A minibinder against the CobW C-terminal domain of zebrafish zinc-regulated GTPase metalloprotein activator 1

The starting design is a 93-residue minibinder that lays two helices across the strands of its target, the CobW C-terminal domain of zinc-regulated GTPase metalloprotein activator 1 from Danio rerio. All structures here are modeled, so every effect on binding is a prediction rather than a measurement.

Target: TITFEVPGSVSEDLLNIFIQELLWEKTFKNKAGLPMTVIRLKGILSLQQKQKKVMLQGVHELYELEETPEFWADQEPRLNRLVFIGRNLDGEILKKEFIS

Starting design: RSWQALFDEATPRWLIYLQQLERLDPRWYARIYPKYMRLADAYIDITLLQGASDSRRTRRRVRRMARQFLKDFRKVSRDFRRVERFVRRRLGQ

A model of the two together, with the target as the first chain:
Amino acid sequence: TITFEVPGSVSEDLLNIFIQELLWEKTFKNKAGLPMTVIRLKGILSLQQKQKKVMLQGVHELYELEETPEFWADQEPRLNRLVFIGRNLDGEILKKEFIS
Amino acid sequence: RSWQALFDEATPRWLIYLQQLERLDPRWYARIYPKYMRLADAYIDITLLQGASDSRRTRRRVRRMARQFLKDFRKVSRDFRRVERFVRRRLGQ
Repeated sequence: TITFEVPGSVSEDLLNIFIQELLWEKTFKNKAGLPMTVIRLKGILSLQQKQKKVMLQGVHELYELEETPEFWADQEPRLNRLVFIGRNLDGEILKKEFIS
Repeated sequence: RSWQALFDEATPRWLIYLQQLERLDPRWYARIYPKYMRLADAYIDITLLQGASDSRRTRRRVRRMARQFLKDFRKVSRDFRRVERFVRRRLGQ
């Protein structure tokens, strides 16, 4: 199981590219050169231009983003927290790709 | 010990056996795979809840969810012991 947090708000367009490369194209490899395969993915995200927290959910190649009812408070730091279960996952690589 | 460690320790082995079961007995696979997925979903839900707050209310919810998780984990573990025996017999191990 891989979990990481990234501060700040993320672009929805770049997020979709990251998820599609991860789930559909399977572009990311671990240090052994093996493709990373996700079985289950959930995250609570701060998306740019959105005041509500966004839930990301993925099962194999299917995913969705949905606004939750909860708002980011004025003093609450914006944060993205993701949890992945799958095969051949490398958390350092995944976090790096998520940020880029 | 912890519910996190039990799940993390079991998952790599269980995923290997699930992959073999899918080939060898797809109908049994279809019955077992959703049980594993429900555990995985519960694990992620508890993990996200723990990360969201350290309040007393949240800690109580986490404990309740972890107790239920452990009950379900034990049931699924029993199923996987049977799957492992079947797979080993069919592969000559």

Helix 2 makes most of the interface. Its I44, T47 and L48 cover target V83 and its surroundings, while D41 and D45 form salt bridges with target K42, and D41 also with target R40. From helix 1, F7 rests on target I85, D8 hydrogen-bonds to target T1, and L15 lies against target I39 and R87.

The first mutant combines L6->R and M37->L. Binder L6 has no lasting target contact, while M37, on helix 2, lies against target I39 and R40. Predicted affinity increases slightly, making this the incumbent, the design on which further swaps are made. R6 also stays clear of the target, and L37 only grazes target I39, so the contacts do not explain the gain.

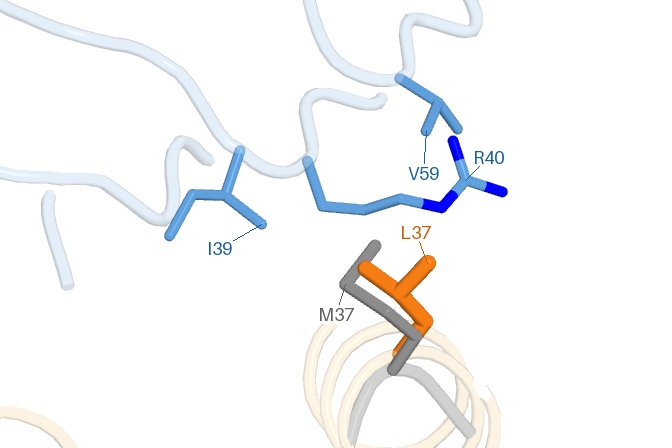
M37->L near target I39, R40 and V59, with the old side chain gray, the new one orange and target residues blue. These views use one predicted model apiece and draw its polar contacts as dashes; the text counts only contacts that most of the models share.

Next come Y33->D and G51->A, both on helix 2. Y33 leans on target H60 and hydrogen-bonds to it, and G51 just brushes target R81. By the model, this mutant is more likely to bind, and both swaps are kept. D33 preserves the hydrogen bond, and A51 settles against R81. Binder L15 now reaches target G86, L37 reaches target V59 and Q19 hydrogen-bonds to target R87, though L48 leaves target K42. The helices may be seated better, but neither swap can be credited alone.

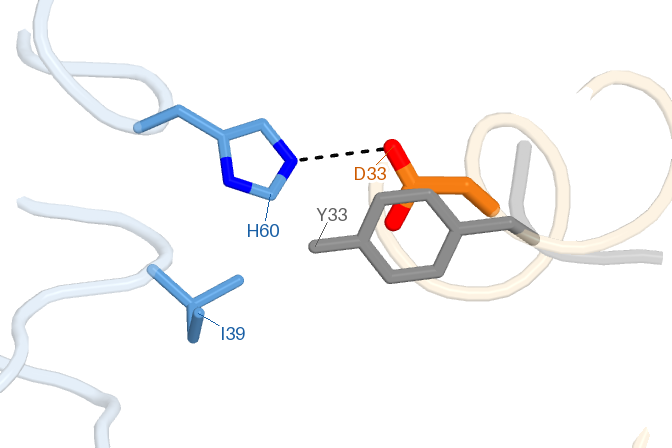
Y33->D beside target I39 and H60.

L15->V and D33->L alter the leucine covering target I39, G86 and R87 and the aspartate bonded to target H60. Predicted affinity decreases sharply, and the incumbent stands. The model finds no reliable placement for the binder. Valine has less reach and suits a helix less well, and leucine's side chain cannot hydrogen-bond, so either swap could be responsible.

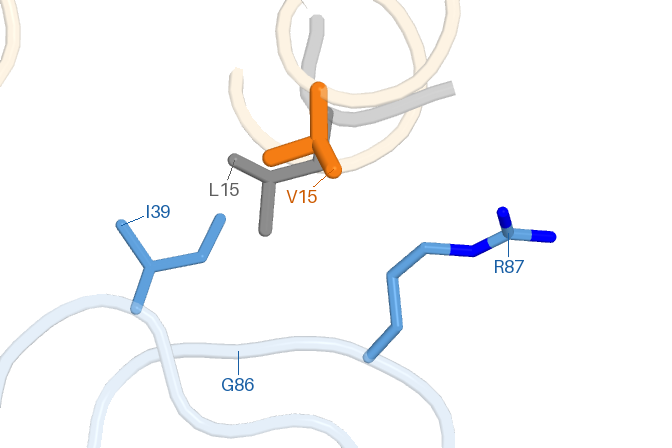
L15->V with target I39, G86 and R87.

L37->H replaces the leucine resting on target V59. The model rates the mutant far less likely to bind, so leucine stays. H37 hydrogen-bonds to target R40, but binder L15 loses target G86 and R87, and Q19 loses its bond to R87. A polar ring here probably shifts the binder enough to loosen helix 1.

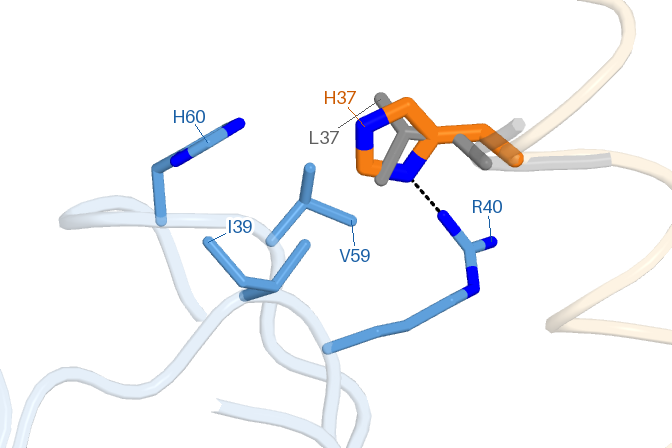
L37->H among target I39, R40, V59 and H60.

L48->W enlarges a helix 2 residue that sits on target R81 and V83. Predicted affinity decreases greatly, and the swap is dropped. No dependable bound arrangement emerges, perhaps because the indole is too large for the space leucine fills.

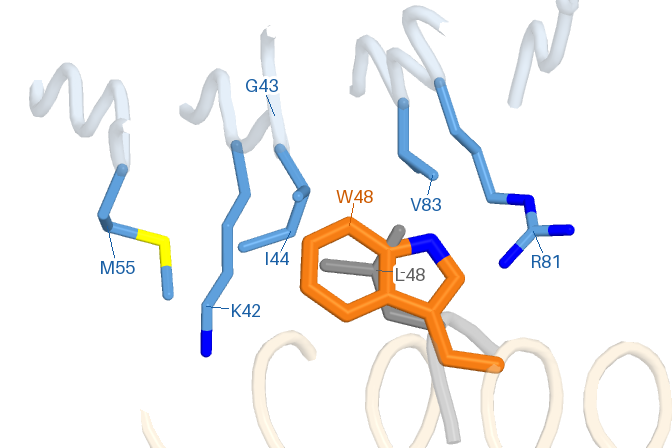
L48->W with nearby target residues, including K42, R81 and V83.

R27->E reverses a helix 2 charge with no steady target partner, and the accompanying L37->M restores methionine where leucine touches target V59. Predicted affinity decreases, and neither is kept. M37 touches target I39, V59 and H60, and binder P12 and I16 pick up target R87, while Q19 loses its hydrogen bond there. More contacts evidently need not mean a better fit, though the charge reversal may also contribute.

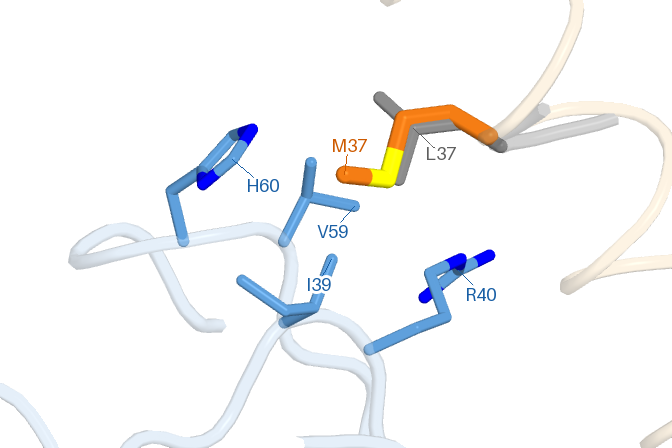
L37->M near target I39, R40, V59 and H60.

Another mutant pairs L37->M, at the same V59 contact, with I16->Y, at a helix 1 position lacking any steady target contact. It is less likely to bind, by the model, and the incumbent holds. Y16 finds no partner, M37 lies on target I39, R40 and H60, and binder L15 and Q19 both lose their contacts with target R87. Binder I44 also leaves target L41. As the swap shared by these two mutants, methionine is the likelier cause.

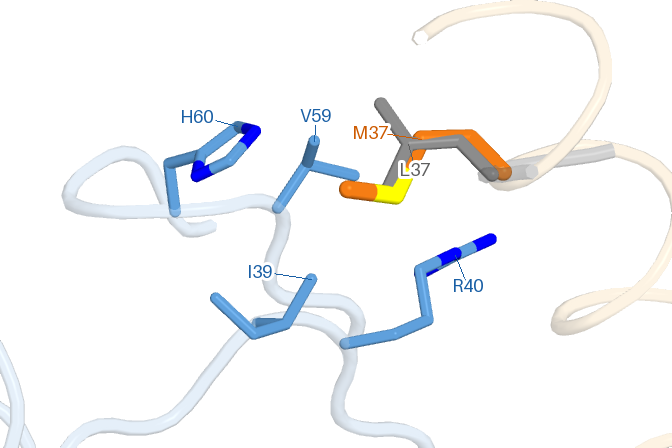
L37->M with target I39, R40, V59 and H60 around it.

R1->Q changes the binder's free N-terminal residue, while A51->G removes the methyl group touching target R81. Predicted affinity is essentially unchanged, so the incumbent remains. Q1 makes no lasting contact, and G51 only skims R81. Binder L48 gains target K42 and I44, while D41 loses its packing against target R40, changes that may offset each other.

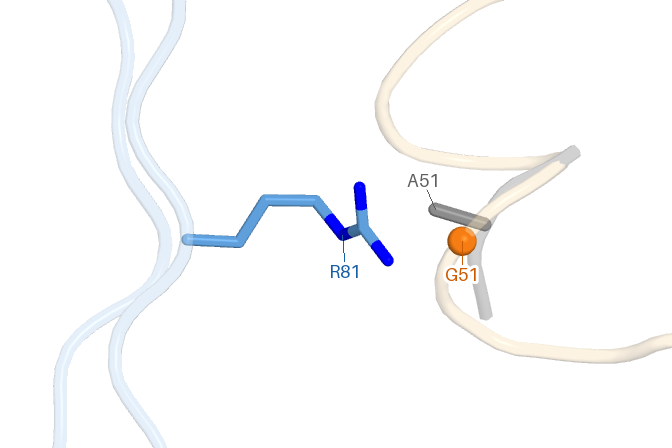
A51->G beside target R81.

L37->W puts a large aromatic in place of the leucine on target V59. A large decrease in predicted affinity follows, and leucine is retained. W37 lies against target I39, R40 and I85, and L48 gains target K42 and G43. Binder L15, however, trades its packing on target I39, G86 and R87 for a backbone hydrogen bond to R87. As with histidine, the ring seems to unseat helix 1.

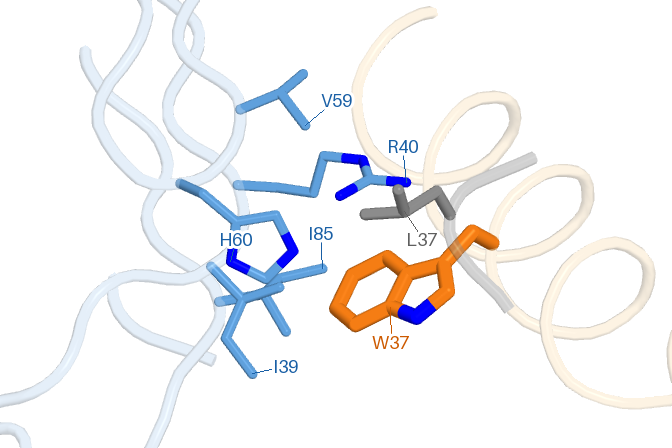
L37->W among target I39, R40, V59, H60 and I85.

Q19->A removes the helix 1 amide that hydrogen-bonds to target R87. The model finds binding less likely, and glutamine stays. A19 hardly reaches R87, and target R40 gains packing from binder L37 while losing it from D41. The missing hydrogen bond is the simplest explanation.

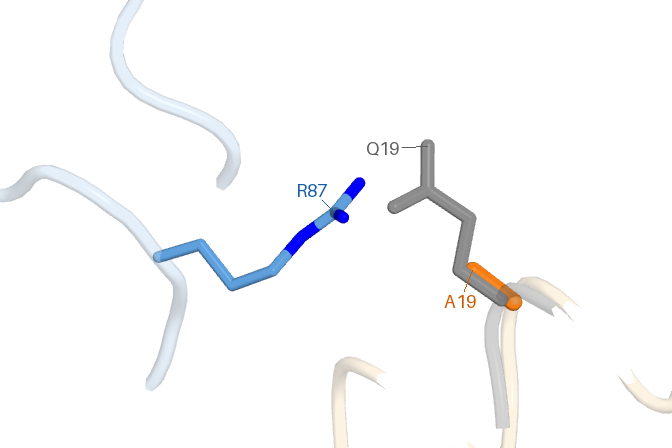
Q19->A beside target R87.

L15->E and A51->D place acids where leucine covers target I39, G86 and R87 and where alanine meets target R81. Predicted affinity decreases, and both are discarded. E15 forms a salt bridge with R87 but leaves G86, and D51 adds a backbone hydrogen bond with R81. Meanwhile binder Q19 and D33 lose their hydrogen bonds, and L48 shifts from target R81 to K42. The added charges apparently do not repay what they displace.

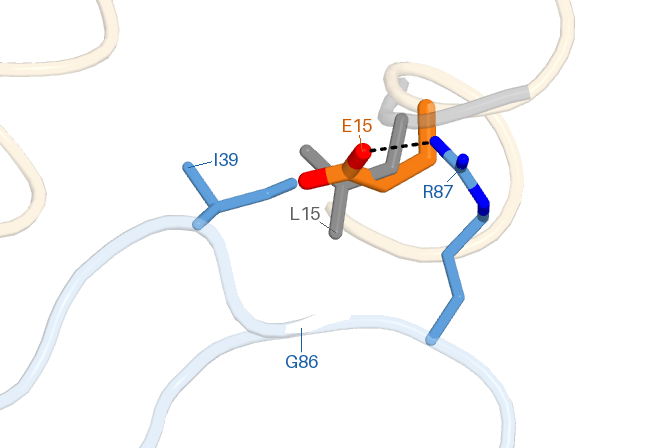
L15->E with target I39, G86 and R87.

I16->Y is then tested alone, replacing an isoleucine with no lasting target contact. Predicted affinity increases slightly, and this mutant becomes the incumbent. Y16 has no steady partner either, so the gain is unexplained. It does support blaming methionine for the earlier pair's decrease.

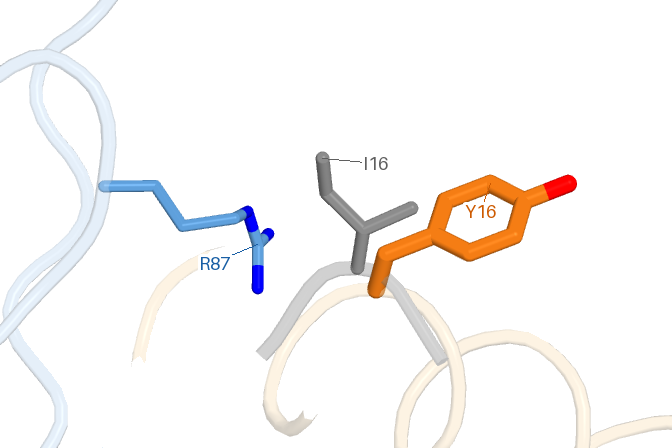
I16->Y near target R87.

Q19->A is repeated on this incumbent, where the glutamine only grazes target R87. Predicted affinity holds about level, and the swap is not adopted. A19 also grazes R87, and binder L37 gains target I39. Glutamine seems to matter only when it makes the hydrogen bond.

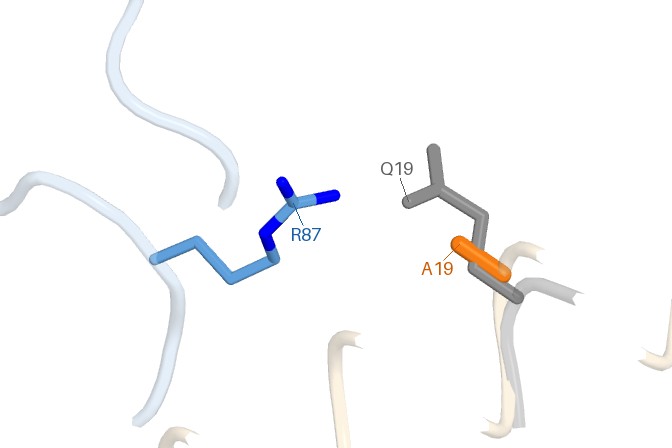
Q19->A shown with target R87.

R1->P and A51->G change the unengaged N-terminus and the alanine against target R81. By the model, the mutant is about as likely to bind as the incumbent, which stays. P1 has no stable contact, and G51 makes a backbone hydrogen bond with R81, possibly compensating for the lost methyl group.

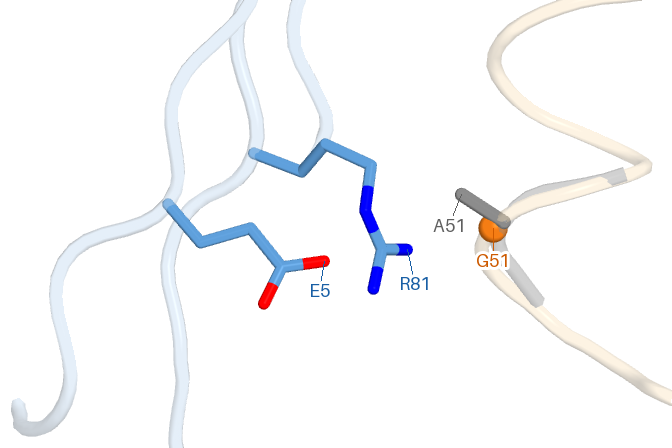
A51->G near target E5 and R81.

Q19->D comes with I44->Y. Binder Q19 brushes target R87, whereas binder I44 sits centrally on target R40, L41, K42, V83 and I85. The model makes this mutant far less likely to bind, and it is rejected. The binder has no trustworthy placement. Tyrosine probably overfills the central site, although the aspartate's share cannot be separated.

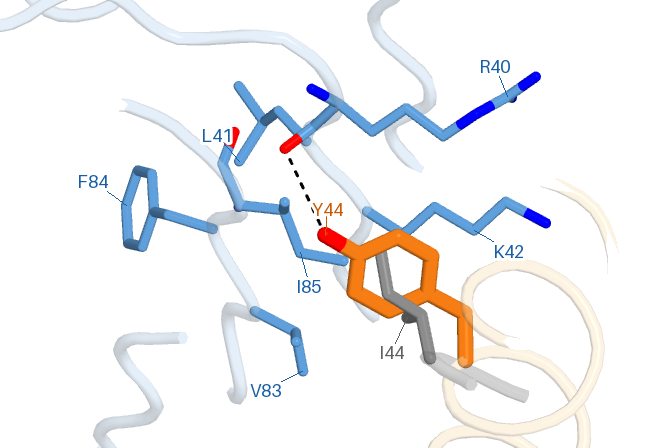
I44->Y among target R40, L41, K42, V83, F84 and I85.

R1->Q alone removes a positive charge from the N-terminal loop, where arginine has no steady target contact. Predicted affinity increases slightly, and the swap is kept. Q1 is equally unengaged, so the contacts offer no reason.

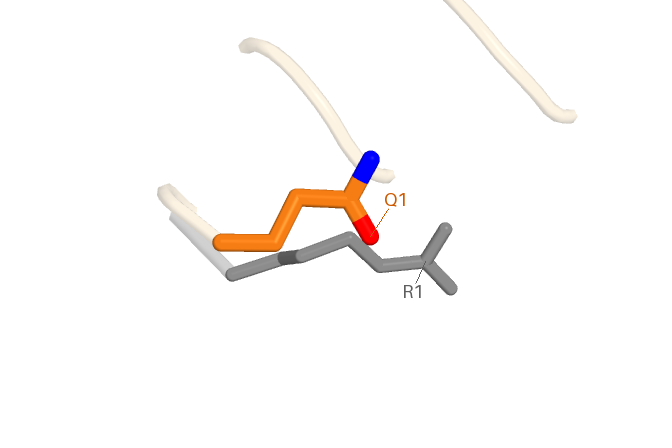
R1->Q, with no target residue close enough to draw.

The best design overall carries R1->Q, L6->R, I16->Y, Y33->D, M37->L and G51->A. By the model it is far more likely to bind than the start, though confidence in its interface is only moderate.

Final design: QSWQARFDEATPRWLYYLQQLERLDPRWYARIDPKYLRLADAYIDITLLQAASDSRRTRRRVRRMARQFLKDFRKVSRDFRRVERFVRRRLGQ

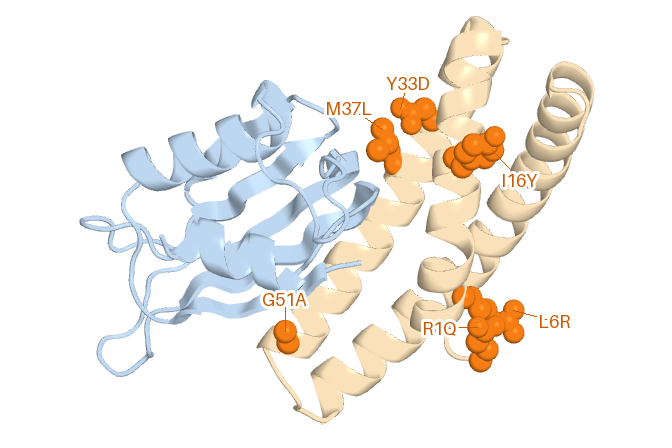
The final complex, with the target pale blue, the binder pale orange and side chains that differ from the start as orange spheres.

For this target, the predictions favor medium-sized aliphatic side chains at the main packing positions: binder L15 on target I39, G86 and R87, L37 on target V59, I44 over target V83 and I85, and L48 on target R81 and V83. The evidence is cleanest at binder positions 37 and 48, since 15 and 44 change only in pairs. Around this core, the favored design has D33 hydrogen-bonding to target H60 and keeps the salt bridges from D41 and D45 to the target's R40 and K42 patch. Those bridges, like the contacts of binder F7 and D8, remain untested.

Binder position 51 appears to accept alanine or glycine, and glutamine at 19 is favored where it bonds to target R87. The predictions argue against rings at binder positions 37 and 48, and probably against tyrosine at 44 and methionine at 37. They also disfavor new contacts that come at the cost of helix 1's existing hold on target R87.